The target is the transcriptional activator FlhC from Janthinobacterium.

Target sequence: MAYEHAERHIQALQLAKSCVEQGARMKTVAYLTGLSASLLREYFYNDRVATGGRWPSSQDWYHMATLVQRAEASLIATIFHFLRTQHACSARKAMVCAYKMYRERWNGRSSISFDRAFELIASVEGIWTHHSSQLALHTCPRCRCRYLIALGDTSADHSGCVFCKLVKRYATDSRIQSSFAGKPDLRLNVEKN

Starting minibinder sequence: MEEFLEFFKKLGFTPATLFFIFLNFMNGLSDEDKKYFLKYILKNTDDEEVKKVVKEKLKEYEK

Predicted starting complex, target first:
Amino acid sequence: MAYEHAERHIQALQLAKSCVEQGARMKTVAYLTGLSASLLREYFYNDRVATGGRWPSSQDWYHMATLVQRAEASLIATIFHFLRTQHACSARKAMVCAYKMYRERWNGRSSISFDRAFELIASVEGIWTHHSSQLALHTCPRCRCRYLIALGDTSADHSGCVFCKLVKRYATDSRIQSSFAGKPDLRLNVEKN
Amino acid sequence: MEEFLEFFKKLGFTPATLFFIFLNFMNGLSDEDKKYFLKYILKNTDDEEVKKVVKEKLKEYEK
């Protein structure tokens, strides 16, 4: 029916708007919404800021990521999994909602871009830009948290997960302690600015 | 605050994960909320490394 088609189109546009507000590249928005490049260019990218042509790779990034970055990636993946399993959200809605929760509720200066999170989720699920899974959520045998590992990586079995390692290093490493001490208060900044 | 923390626990966020969240979030909390957050973590963990870091952090807000 024309009415139901229009409603699906409106929902796709609303999803696109949320992605764009969160800094998504047009290619990523096309994957998530199913909207054409020409429509996206007309409505959301017509006064475009040149975004580089590069597409982030989750496999290489994760291998080189810092412990803090791996922890943030694991948080996003855990929220995504929760939304998929406990709320029956589609993969596209779960991705957008998970990133929004990460950005809005954890800090205003996240180290993971929308496009990075999209690639990480695609790599976990084996969808969109990937044909098979390359990362997986693993449950830590020590603390029971969910965290990302690269498939085929067996090195984390006895040393604990990224969160166990963060706690241990935070207690003994003043550089890690100081990296959290100077973070701006985003909640106050959002209210006043 | 208690419902907020229980929701994160339902998401699968363990005491170690909650401490990481606290560190990224704490500048937006009152001293009372900081103490509540840290005491909640302390009550919900049997991990000695988590207990150590949480107790040390609590000293900063205890008067």

All structures and binding effects described here come from computation, and none has been measured experimentally.

The first candidate makes the change G28->S, in the loop after the binder's helix 2, and is a better predicted binder than the starting design. The glycine formed a backbone hydrogen bond to target R187, whereas the serine has no persistent target contact, so the contacts do not explain the gain. Serine may help by restricting a flexible loop. This becomes the current lead.

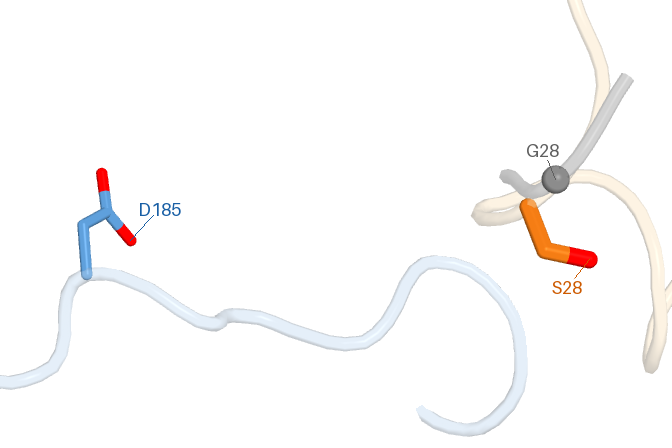
G28->S near target D185, with the old side chain in gray, the new one in orange and the target in blue. Throughout, dashed lines are the polar contacts of just the one model drawn; a bond that most other predictions lack is treated as absent in the text.

V53->A, in helix 4, is expected to reduce affinity. Both side chains rest against target V167, and the variant adds a contact between binder I21 and target L75. Alanine probably covers the hydrophobic surface around V167 less fully than branched valine does. V53 stays.

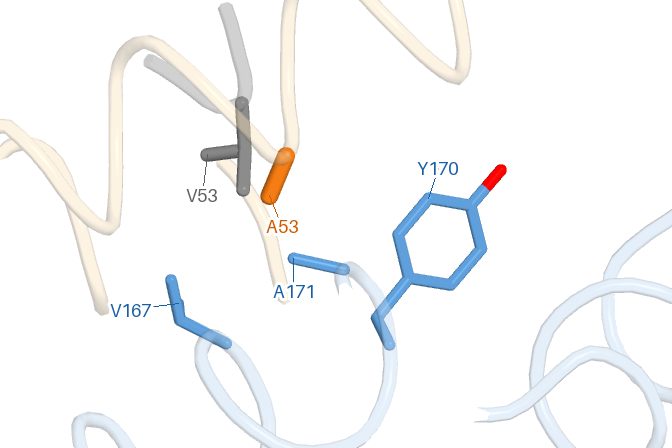
V53->A with target V167, Y170 and A171.

Combining L11->G in helix 1 with A16->M in helix 2 gives a much poorer predicted binder. In the current lead, L11 lies against target F82 and M101, and A16 against target C143; the variant cannot be placed reliably on the target. Glycine removes a hydrophobic side chain and tends to weaken helices, while methionine needs more room than alanine. Either could be responsible, and neither is kept.

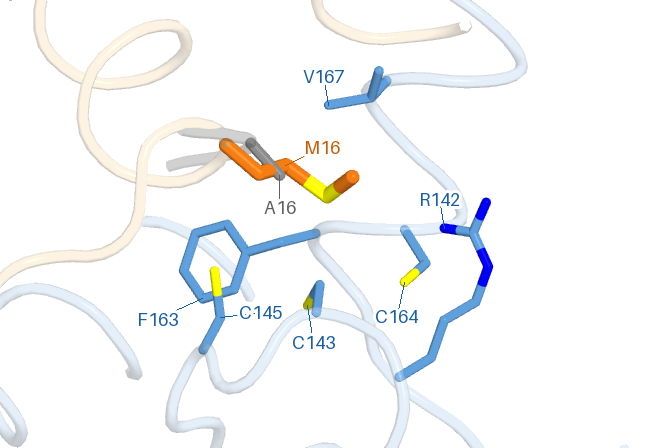
A16->M with target residues including C143, C145, F163 and V167.

A16->P together with L23->H, both in helix 2, is expected to reduce affinity sharply. Again no dependable bound arrangement emerges. Proline may distort the helix beside target C143, and histidine puts a polar ring where leucine met the target's aromatic Y170 and F180. Their effects cannot be separated, and the current lead stands.

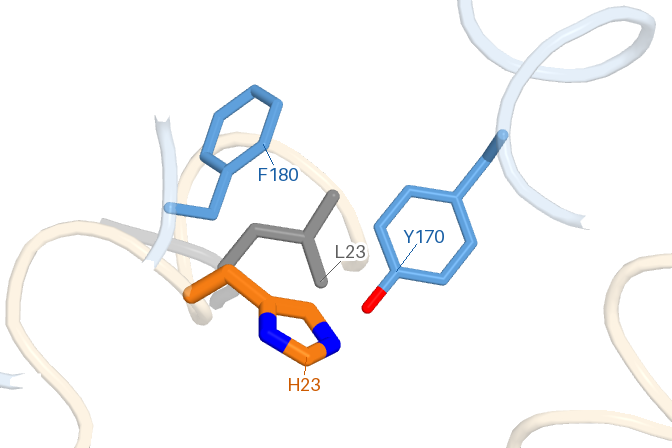
L23->H with target Y170 and F180.

With K10->Q in helix 1 and A16->V, the candidate is a poorer predicted binder. Position 10 only grazes target F82, before and after. Valine keeps the contact with target C143 and reaches F163 and V167 as well. Elsewhere, binder E49 gains a salt bridge to target R142 and binder V53 meets target Y170, but binder T17 loses target F163. The added contacts may come at the price of a shifted fit, though the blame cannot be assigned to either change. Both are dropped.

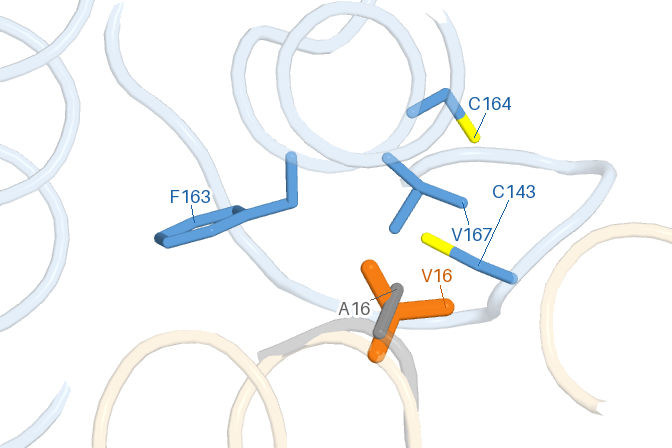
A16->V with target C143, F163, C164 and V167.

The pair L11->Y and A16->L yields a far poorer predicted binder, with no trustworthy placement on the target. Tyrosine brings a bulky, hydroxyl-bearing ring to leucine's place by target F82 and M101, and leucine adds bulk beside target C143. Crowding at either site is plausible but unresolved. Neither change is adopted.

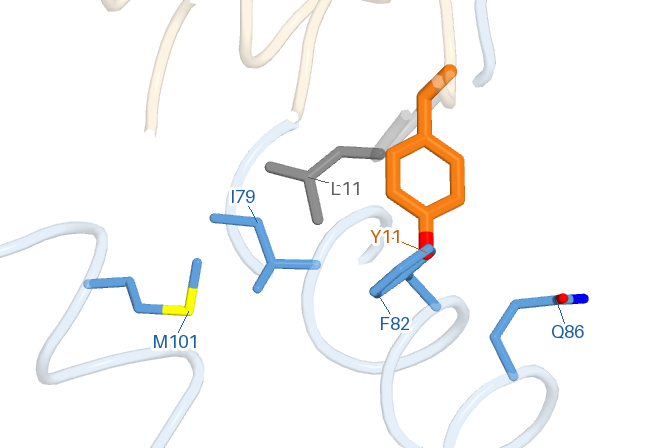
L11->Y, with the variant overlaid on the earlier design's pose, beside target I79, F82, Q86 and M101.

A16->N on its own leaves predicted affinity about the same. Asparagine retains target C143 and extends to F163 and V167, as valine did. The site can therefore accept a somewhat larger, polar residue, and the earlier paired losses cannot simply be put down to a need for alanine. With no clear gain, A16 remains.

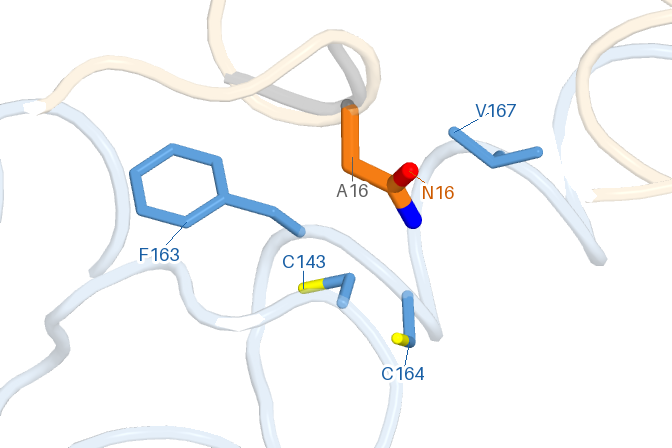
A16->N with target C143, F163, C164 and V167.

Making T17->S and I21->V together in helix 2 is expected to enhance affinity. Serine preserves threonine's contact with target F163. Position 21 stays marginal, brushing target L75 instead of W106, and binder V53 now reaches target Y170. Each change removes a methyl group, which may let the helix settle more closely, although neither can be credited alone. Both enter the current lead.

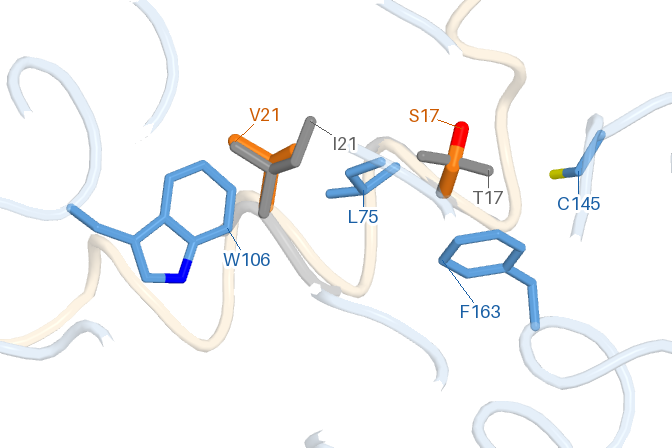
T17->S and I21->V with target L75, W106, C145 and F163.

N24->K in helix 2, paired with E49->D in helix 4, makes little difference to predicted affinity. Lysine still lies against target W106 and F180, but trades asparagine's hydrogen bond to W106 for a salt bridge to target E72. Aspartate forms a salt bridge to target R142 and leans on K168, both of which glutamate only skimmed, and binder A16 picks up target F163. The new charge pairs may just repay the cost of shedding water and losing the hydrogen bond. The current lead is unchanged.

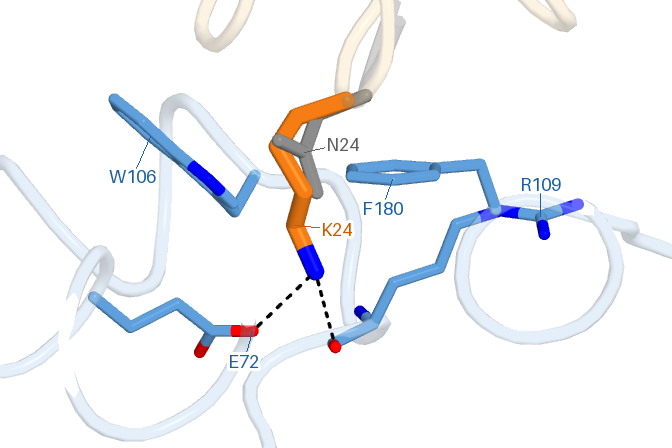
N24->K with target E72, W106, R109 and F180.

T14->S, in the loop between helices 1 and 2, produces a poorer predicted binder. Serine keeps the hydrogen bond to the backbone of target C143 and the contacts with target R144 and C145, so no lost partner accounts for the result. Threonine's methyl group may improve the fit or hold the hydroxyl in position. T14 is retained.

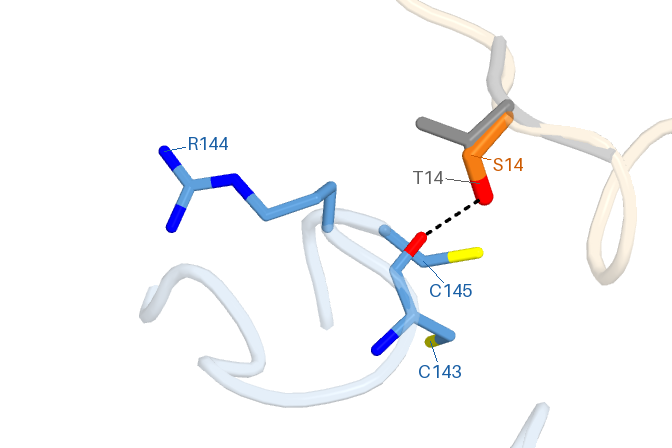
T14->S with target C143, R144 and C145.

Tested alone, N24->K is neither a better nor a poorer predicted binder to any clear degree. The hydrogen bond to target W106 again gives way to a salt bridge with target E72, while packing against W106 and F180 persists, and binder F8 also meets W106. The two polar interactions appear roughly interchangeable, and N24 stays.

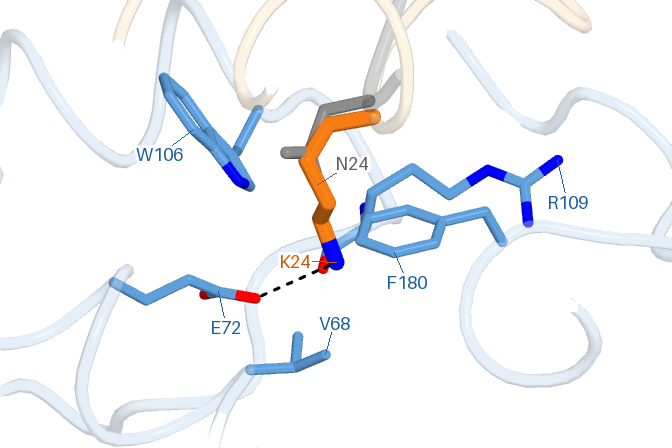
N24->K with target V68, E72, W106, R109 and F180.

A large drop in affinity is expected from F19->M in helix 2. Phenylalanine sits against target Y170, whereas methionine contacts target V167 instead, and the hydrogen bond from binder K57 to Y170 disappears. The rigid ring probably holds the tyrosine in a way that a flexible hydrophobic chain cannot. The change is set aside.

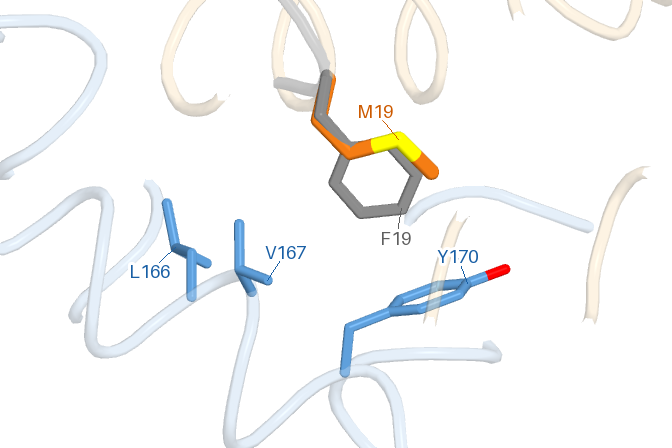
F19->M with target L166, V167 and Y170.

K57->A, in helix 4, makes a much poorer predicted binder. Lysine both hydrogen-bonds to target Y170 and lies against it, while alanine has no lasting contact. The losses spread: binder V53 leaves Y170, binder M26 leaves target F180, and binder N27 loses its hydrogen bond to the F180 backbone. This suggests that K57 steadies the whole neighboring patch, and the lysine is kept.

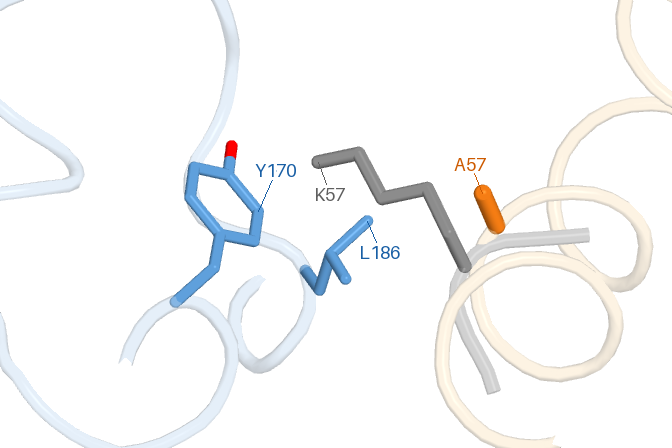
K57->A with target Y170 and L186.

K57->R is expected to reduce affinity greatly as well. Arginine preserves the positive charge but makes only glancing contact with target Y170, without the hydrogen bond, and binder N27 again loses its bond to the backbone of target F180. Taken with alanine, this implies that lysine's reach and compact amino group matter beyond its charge. The current lead keeps K57.

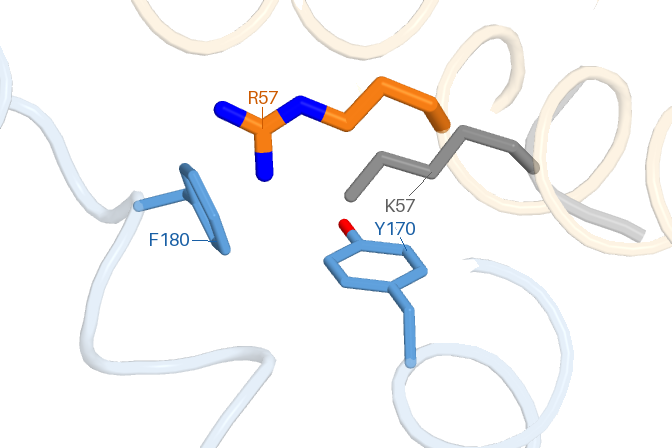
K57->R with target Y170 and F180.

The candidate carrying F20->E in helix 2 is a far poorer predicted binder. F20 occupies a largely hydrophobic pocket formed by target A71, E72, L75, W106, F163, L166 and F180, and with glutamate no reliable complex is modelled. The likely cause is the loss of the ring combined with burial of a negative charge near E72. F20 stays.

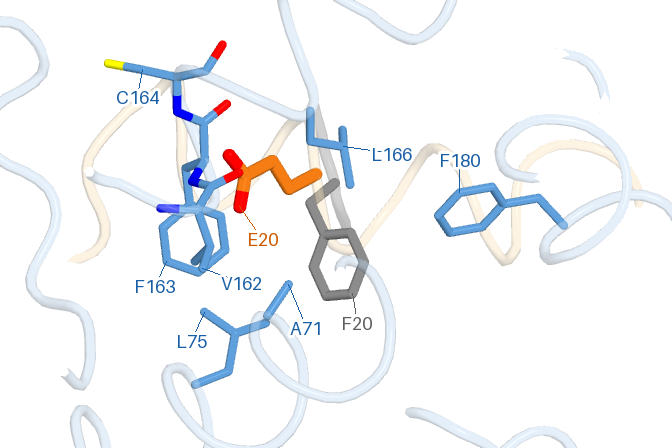
F20->E, with the variant overlaid on the earlier design's pose, beside target residues including A71, L75, F163, L166 and F180.

F8->L, in helix 1, is expected to enhance affinity. Phenylalanine rested against target R105, while leucine makes no consistent target contact, so the contacts offer no direct explanation. Leucine may suit the helix or the binder's own packing better, and binder F4 and F25 both contact R105 in the resulting complex. The change joins the current lead.

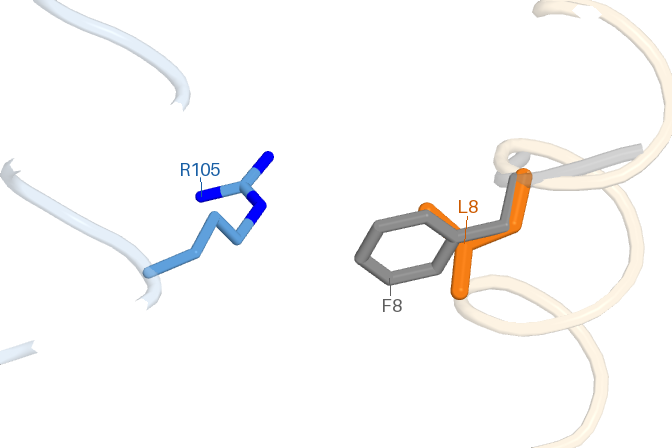
F8->L with target R105.

This design, carrying F8->L, T17->S, I21->V and G28->S, is the best overall. It is a far better predicted binder than the starting design, and its interface is modelled with confidence.

Final sequence: MEEFLEFLKKLGFTPASLFFVFLNFMNSLSDEDKKYFLKYILKNTDDEEVKKVVKEKLKEYEK

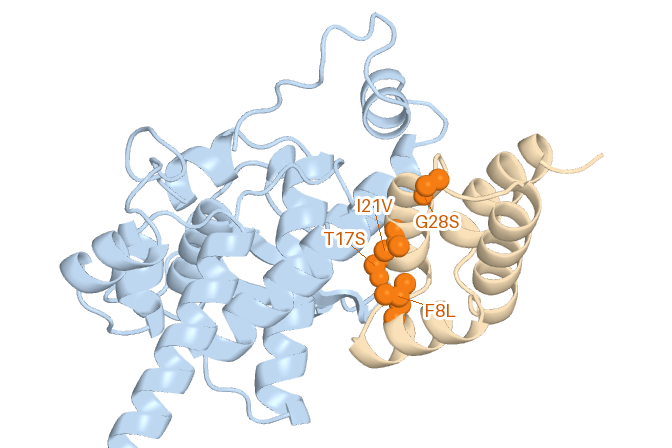
The final complex, with the target in pale blue, the binder in pale orange and side chains that differ from the start as orange spheres.

Against FlhC, the predictions favor an aromatic anchor at binder position 20, in the pocket around target L75, F163, L166 and F180. They also favor phenylalanine at 19, lysine at 57 and valine at 53 around target Y170, and threonine at 14 against target C143 to C145. Binder F7, L11, F13 and L23 supply further hydrophobic contact, while binder N27 bonds to the target's F180 backbone and binder D47 pairs with target R142, though none of these was tested alone.

Position 24 accepts asparagine or lysine, and position 16 alanine or asparagine. The predicted gains come from modest changes around the anchors: leucine at 8, serine at 28, and serine at 17 together with valine at 21. The predictions argue against a charge in the F20 pocket, trimming T14 or V53, and even seemingly conservative replacements of F19 or K57. Added contacts or salt bridges alone are a poor guide to predicted affinity on this target.